User: The target is ubiquitin from Vairimorpha, with this sequence: MNIKIKTLLGKDLDIEIDSGATVLDLKRSIELKEGIAVEQQKLVYNGRLLDNNADLLKNQNLQNRSVVHMVIALRGG

The starting antibody Fv is: VH: EVQLVESGGGLIQPGGSLRLSCAASGFTFTDHLDSWVRQAPGKGLEWVSVIKPDGKTYYADSVKGRFTISRDNSKNTLYLQMSSLRAEDTAVYYCARVNDSGEYYWGQGTMVTVSS VL: DIQMTQSPFTLSASVGDRVTITCRASQSVGYYLNWYQQKPGKAPKLLIYAAILLQSGVPSRFSGSESGTDFTLTISSLQPEDFATYYCQQMSSGTQTFGQGTKVEIK

Structure prediction before any mutation:
């Protein structure tokens, strides 16, 4: 499925990912494409953060053409 | 210290022109949205203009064709060129900057008064 | 321009009250929605960004929520320092329009 990632500044990223993937798999795909570390990614979808990396994307109701908002956290000291 | 400092406000007659400046200091120059927001005395916040990281600009309908936002990276300065000023443009003008991490910065404002 | 309809315009409340302020966008803005607090003579202070995320240093009594084009700022237990004017702002599609503001006053 194709997921659209939108940043706070309005940049769009298109991520192709397997329908059986986890939240972690999505975050890793974003890291591979954009170089943004998994631990910096705050993903907002359906009124909440996707903060359990083990969750299946389908169980979060993500489907083809879903839009996920990303906030890039500051690297922790 | 991170700061945004507006300048260039003052008293001007209707139909006049002013250029506002917003000096940024303490920032590493990275991707940001830079905005002008105004507030008339006793009124709410009104968005005026934005310049995006890619250089695209957008304007409120009330200022379109009269105001121009620009940015000079060599001086770390945001500008608002205002022309054909009207009494309803009287306001405190704030500059604001936001990055992808949600860090929001506001200046303290500069007053523009348009009056005969 | 995307219109942001904010309500109420004025709200009287007592310390300890739960306060709810709403904004409706005239079209979809996704999660590009911010909430600000402003006190007289001061620049606005960001409270909530991405509709639901609490800005660093903002007390946990503030929260944001979203349902379609309807957005809500909630103060779970109002404190003396929370008497201020609150604004929503959309940042979708290039424009960055504000709601008209909600003044929270002492009852």
């Amino acid at each position: 499925m194709n997921i659209k990632i939108k940043t706070l500044l309005g940049k769009d990223l298109d991520i192709e990912i397997d329908s059986g993937a986890t939240v972690l798999d999505l975050k890793r795909s974003i890291e591979l494409k954009e170089g943004i570390a998994v631990e910096q990614q705050k993903l907002v979808y359906n009124g909440r953060l996707l903060d359990n990396n083990a969750d299946l994307l389908k169980n979060q109701n993500l489907q083809n053409r879903s839009v996920v908002h990303m906030v890039i956290a500051l690297r922790g000291g | 210290e991170v700061q945004l400092v507006e300048s260039g406000g003052g008293l001007i007659q209707p139909g006049g022109s002013l250029r506002l400046s917003c000096a940024a200091s303490g920032f590493t120059f990275t991707d940001h949205l830079d905005s002008w927001v105004r507030q008339a005395p006793g009124k709410g916040l009104e968005w005026v203009s934005v310049i995006k990281p890619d250089g695209k600009t957008y304007y409120a309908d009330s200022v379109k064709g009269r105001f121009t936002i620009s940015r000079d990276n060599s001086k770390n300065t945001l500008y608002l060129q205002m022309s054909s000023l009207r009494a309803e443009d009287t306001a405190v003008y704030y500059c604001a900057r936001v990055n992808d991490s949600g860090e929001y910065y506001w200046g303290q404002g500069t007053m523009v008064t348009v009056s005969s | 321009d995307i219109q942001m309809t904010q309500s109420p315009f004025t709200l009287s409340a007592s310390v300890g009250d739960r306060v709810t302020i709403t904004c409706r966008a005239s079209q979809s803005v996704g999660y590009y929605l911010n909430w600000y607090q402003q006190k007289p003579g001061k620049a606005p202070k960001l409270l909530i960004y991405a509709a639901i995320l609490l800005q660093s240093g903002v007390p946990s009594r503030f929260s944001g929520s979203e349902s379609g084009t309807d957005f809500t700022l909630t103060i779970s237990s109002l404190q003396p320092e929370d008497f201020a004017t609150y604004y929503c702002q959309q940042m979708s599609s290039g424009t960055q329009t504000f709601g008209q503001g909600t003044k929270v006053e002492i009852k």

Reply: Every structure and effect described here is predicted, and none rests on binding measurements.

User: Numbering each chain sequentially, take heavy-chain V98R with D100W, both in CDR-H3. V98 grazes target L9. D100 hydrogen-bonds to target T7 and the backbones of L8, L9 and I72, and rests against L9 and I72. Is this variant predicted to bind more tightly than the starting design?

Reply: No, predicted binding is far weaker. The variant has no reliable pose, so its contacts are unknown. Two bulky side chains may overcrowd the loop, and tryptophan cannot accept hydrogen bonds as aspartate does, but the blame cannot be divided.

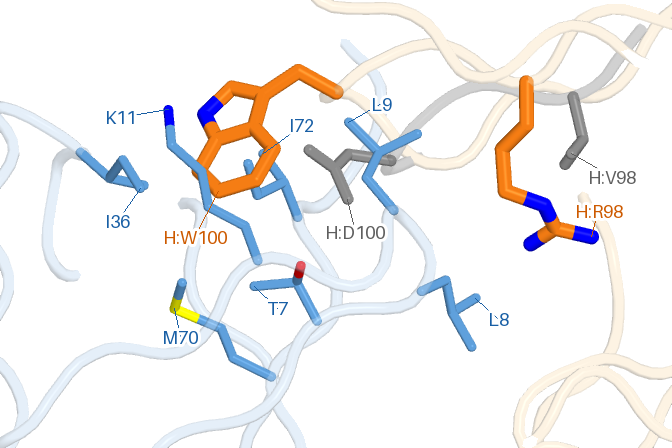
Heavy-chain V98R and D100W near target T7, L8, L9 and I72, with old side chains gray, new ones orange and target residues blue. These views use one predicted model apiece and draw its polar contacts as dashes; the discussion ignores those that don't recur across predictions.

User: Heavy-chain D31, in CDR-H1, just brushes target L9. Does D31R cost any predicted binding?

Reply: Yes, the prediction is weaker. The arginine lies against target L9 and hydrogen-bonds to its backbone, but heavy-chain D100 loses its bonds to target T7, L8 and I72. The new contact seems to come at the expense of a more valuable network.

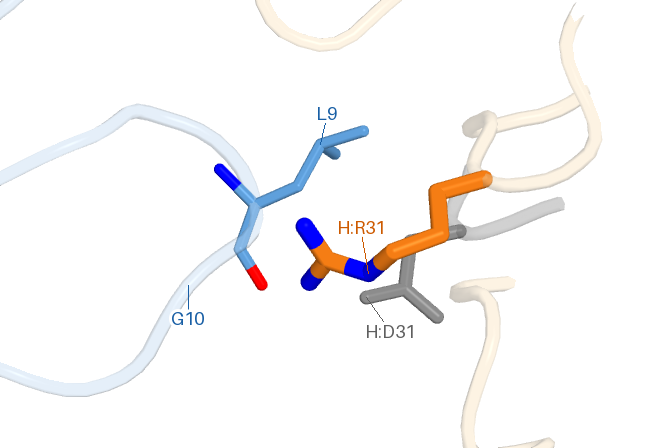
Heavy-chain D31R with target L9 and G10.

User: What about heavy-chain D100E, lengthening that network's acid, with light-chain G30M in CDR-L1, where glycine hardly reaches target H69? Is the pair predicted to be favourable?

Reply: No, it comes out unfavourable. The glutamate keeps the side-chain hydrogen bonds and the methionine settles against target H69, but the backbone-to-backbone bond to target I72 disappears. The longer acid may displace the loop, though either edit could be responsible.

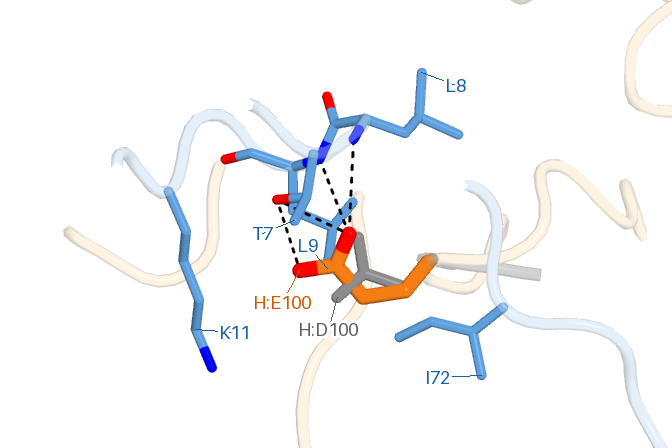
Heavy-chain D100E with target T7, L8, L9 and I72.

User: If the binder carries only heavy-chain D100H, replacing the aspartate that links target T7–L9 and I72, does predicted binding get stronger?

Reply: No, it weakens instead. Histidine touches target L9, I72 and L74 but makes none of the aspartate's hydrogen bonds, and heavy-chain S101 loses its bond to target I72. This suggests that a compact carboxylate suits the backbone of the target's L8–L9 loop better than a ring does.

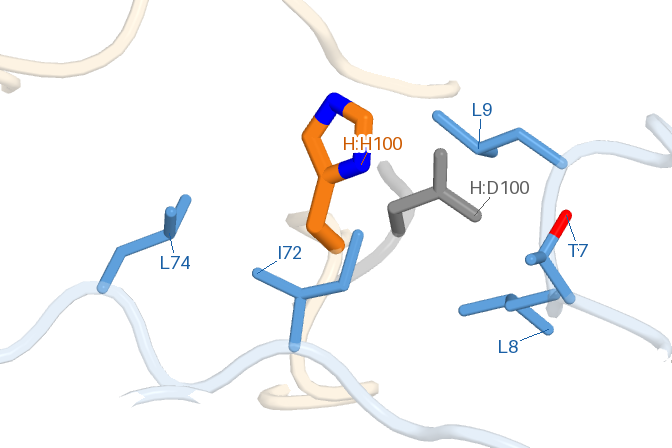
Heavy-chain D100H with target T7, L8, L9, I72 and L74.

User: Consider heavy-chain S101T with light-chain Y32A. The serine bonds to the target's I72 backbone and touches L74. The tyrosine lies against target K6, L8 and H69 and bonds to the T7 backbone. Is tighter binding expected?

Reply: No, weaker binding is expected. Threonine contacts target I72, A73 and L74 without the hydrogen bond, and alanine only skims H69. Heavy-chain D100 also loses its bonds to target T7–L9. Both the missing ring and the branched threonine are plausible causes.

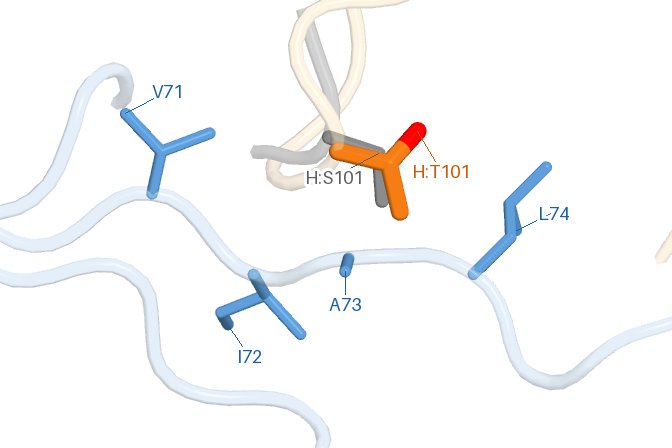
Heavy-chain S101T with target I72, A73 and L74.

User: Does heavy-chain D31E, at the position that brushes target L9, carry a predicted cost?

Reply: No, modelled binding holds about level. Glutamate makes the same faint contact, and keeping the charge probably disturbs less than arginine does. The starting design remains the current lead.

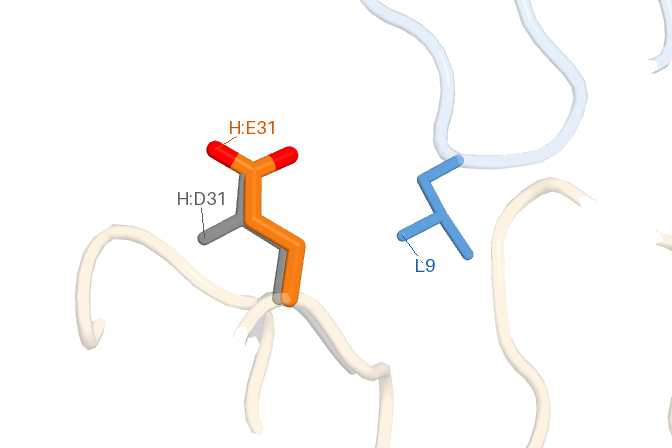
Heavy-chain D31E beside target L9.

User: Heavy-chain G102, in CDR-H3, makes marginal contact with target L8. Is G102A a favourable edit in the predictions?

Reply: Yes, it is favourable, and this variant becomes the current lead. Alanine lightly touches target L8 and V71, while light-chain Y49 gives up contact with target L8 and gains a hydrogen bond to K42. The methyl group may suit this hydrophobic surface, and replacing glycine may steady the loop.

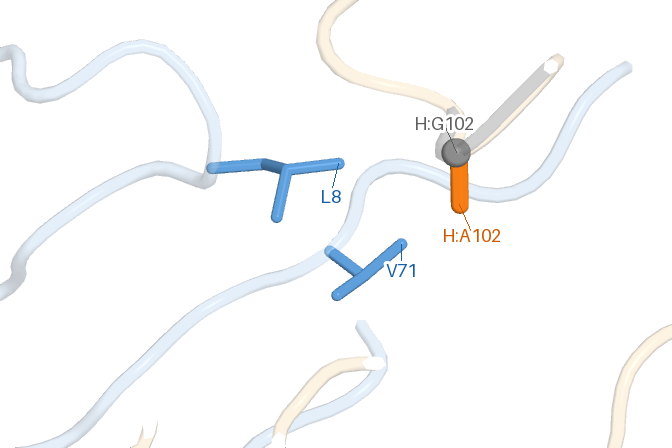
Heavy-chain G102A with target L8 and V71.

User: Heavy-chain K52, in CDR-H2, has no lasting contact with the target. Would K52R strengthen predicted binding over the current lead?

Reply: No, it stays about the same. Arginine reaches the backbone of target L9 with a hydrogen bond, but ordering a long, flexible side chain may cancel the benefit. The edit is not kept.

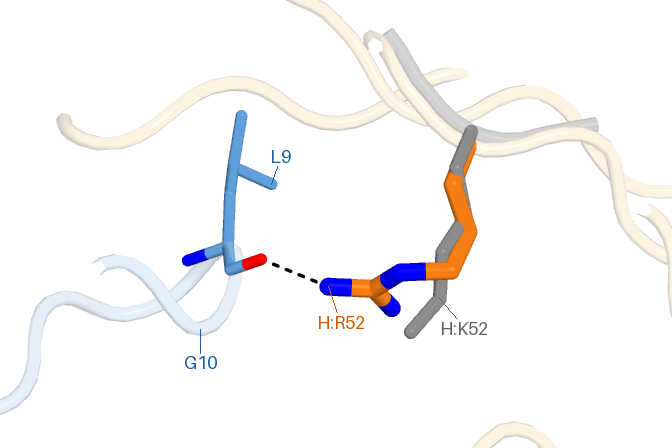
Heavy-chain K52R with target L9 and G10.

User: Heavy-chain E103 rests on target L74, and light-chain A50, in CDR-L2, grazes target V71. With E103V and A50F together, is modelled binding tighter?

Reply: No, it is weaker. Valine still touches target L74, and phenylalanine spreads over L8, H69, M70 and V71. However, light-chain Y31 loses its hydrogen bond to the target's N46 backbone, and light-chain Y49 its bond to K42. The ring may nudge the light chain out of place, although losing the glutamate could matter too.

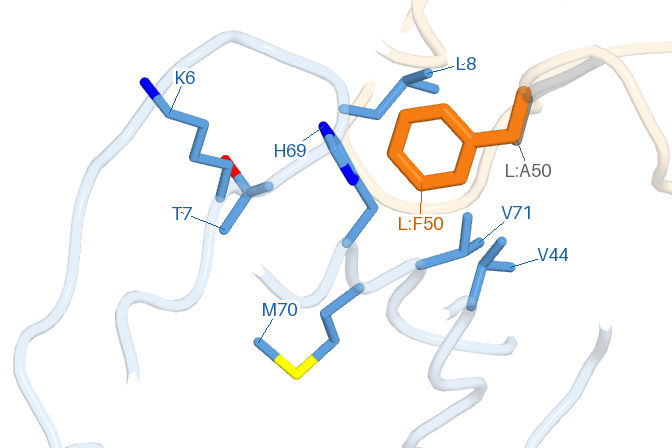
Light-chain A50F with target L8, H69, M70 and V71.

User: Heavy-chain L33, in CDR-H1, sits against target L9. Does L33E cost anything in predicted binding?

Reply: No, it is essentially unchanged. Glutamate touches target L9 only faintly, so the leucine pairing apparently contributes little. The current lead keeps its leucine.

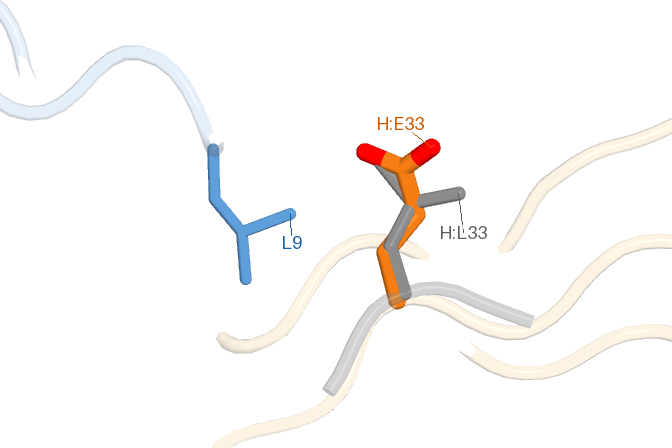
Heavy-chain L33E beside target L9.

User: Is heavy-chain Y104M predicted to be favourable? That CDR-H3 tyrosine only skims target L8.

Reply: It comes out neutral and is not carried forward. Methionine makes no persistent target contact, while light-chain Y32 gains contact with target G10. Light-chain Y49 loses its bond to target K42, which suggests that this bond is not decisive.

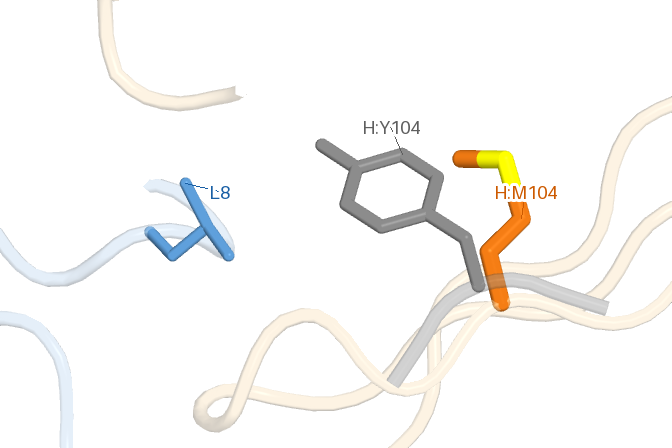
Heavy-chain Y104M beside target L8.

User: In the current lead, heavy-chain V98 brushes target L8 and L9. If it carries V98N, is stronger binding expected?

Reply: Yes, predicted binding strengthens, and V98N joins G102A in the current lead. Asparagine retains only a slight touch on target L9, so the contacts do not explain the gain. An effect on the shape of CDR-H3 is possible.

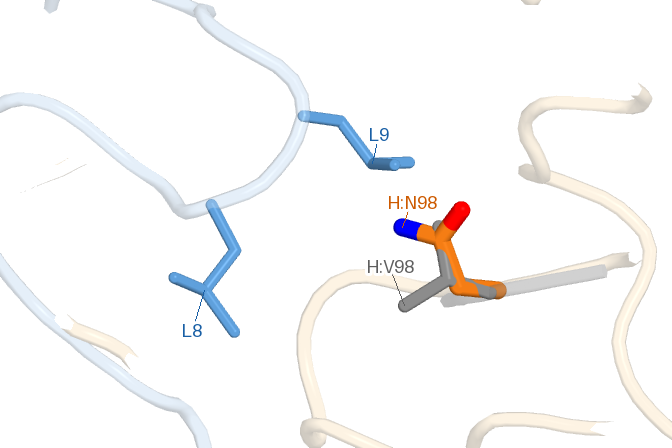
Heavy-chain V98N with target L8 and L9.

User: Now take heavy-chain L33N with S101G. The leucine contacts target L9, and the serine bonds to the target's I72 backbone and touches L74. Does the variant bind more tightly in the predictions?

Reply: No, it binds far more weakly. Asparagine maintains contact with target L9, but glycine loses the hydrogen bond and L74 contact, and heavy-chain E103 leaves target L74 too. Since position 33 tolerates glutamate, the missing serine and a looser loop are the likelier cause, though neither edit is tested alone.

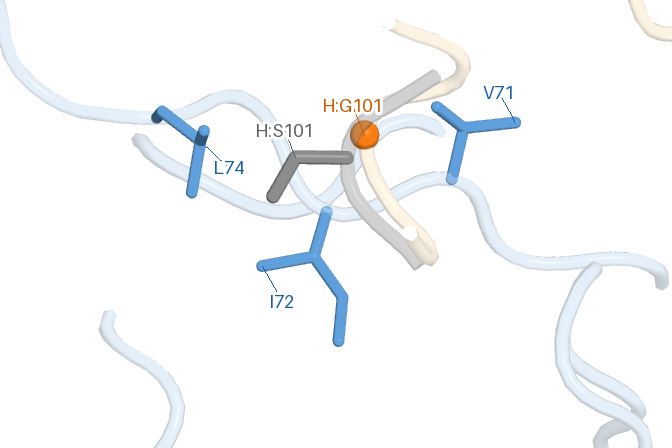
Heavy-chain S101G with target V71, I72 and L74.

User: With V98N in place, heavy-chain K52 still has no stable target contact. Does K52R cost predicted binding here?

Reply: No, it holds about level again. The same hydrogen bond to the target's L9 backbone appears without a clear benefit, so the current lead keeps lysine.

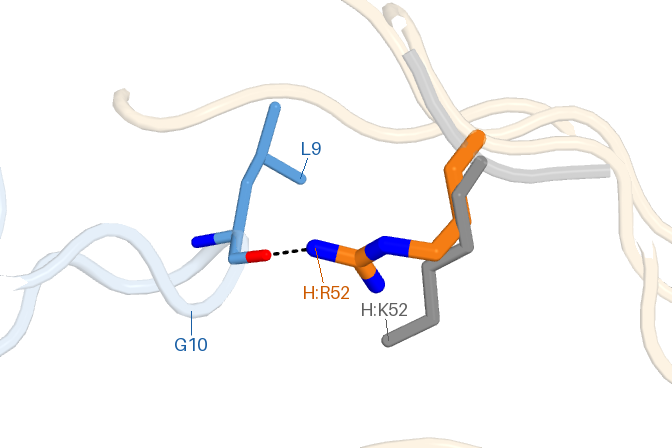
Heavy-chain K52R, in the V98N background, with target L9 and G10.

User: How about heavy-chain L33E with light-chain G30E? The leucine rests on target L9 and the glycine scarcely meets target H69. Is the pair predicted to be favourable?

Reply: Yes, it is favourable, and both edits enter the current lead. Heavy-chain E33 lies against target L9, and heavy-chain D100 adds close contact with target T7. Light-chain E30 forms a salt bridge with target K6 and presses against H69. L33E alone is neutral in an earlier background, so the new charge pair is the likelier source of the gain, but G30E is not tested separately.

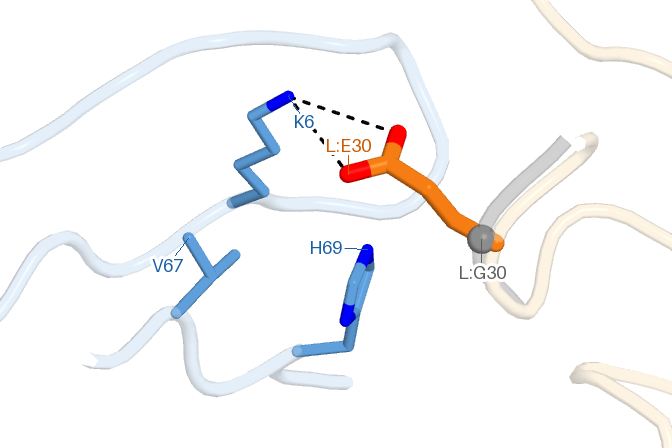
Light-chain G30E with target K6, V67 and H69.

User: Which design is best overall?

Reply: That variant, which carries heavy-chain L33E, V98N and G102A plus light-chain G30E. It is predicted to bind far better than the starting design, with a confidently modelled interface.

Its sequence is: VH: EVQLVESGGGLIQPGGSLRLSCAASGFTFTDHEDSWVRQAPGKGLEWVSVIKPDGKTYYADSVKGRFTISRDNSKNTLYLQMSSLRAEDTAVYYCARNNDSAEYYWGQGTMVTVSS VL: DIQMTQSPFTLSASVGDRVTITCRASQSVEYYLNWYQQKPGKAPKLLIYAAILLQSGVPSRFSGSESGTDFTLTISSLQPEDFATYYCQQMSSGTQTFGQGTKVEIK

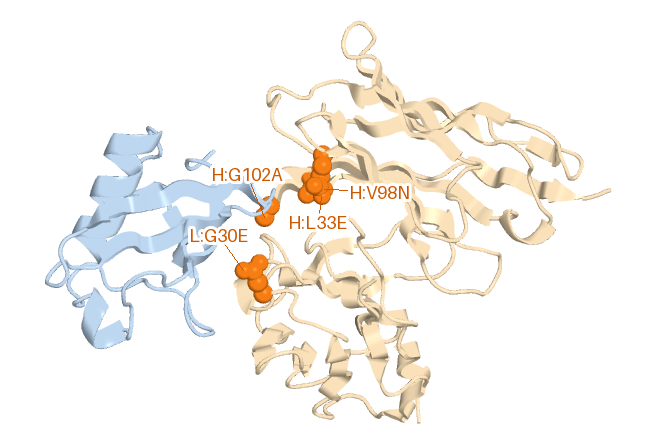
The whole final complex, with the target pale blue, the binder pale orange and side chains that differ from the start as orange spheres.

User: What does this target want from a binder?

Reply: The predictions favor small polar side chains where CDR-H3 meets the target's backbone: aspartate at heavy-chain 100 for target T7–L9 and I72, and serine at 101 for target I72. Every variant replacing either does worse, although only D100H is tested alone. Nearby, they favor asparagine at heavy-chain 98 and alanine at 102, while heavy-chain E103 rests on target L74.

The light chain supplies aromatic and aliphatic cover. Its Y31 and Y32 lie over target V44, G47, L8 and H69 and bond to the target's backbone, while its Y49, I52 and L53 cover target V71, V44 and R48. Acids suit the target's lysines, with light-chain E30 pairing with K6 and heavy-chain D31 with K11 in the final model. Heavy-chain 33, 52 and 104 appear more forgiving.

The predictions argue against arginine at heavy-chain 31 and, less certainly, against bulk at heavy-chain 98 or light-chain 50 and against removing the light-chain Y32 ring. Above all, they disfavor extra contacts that come at the price of the hydrogen bonds from heavy-chain D100 and S101.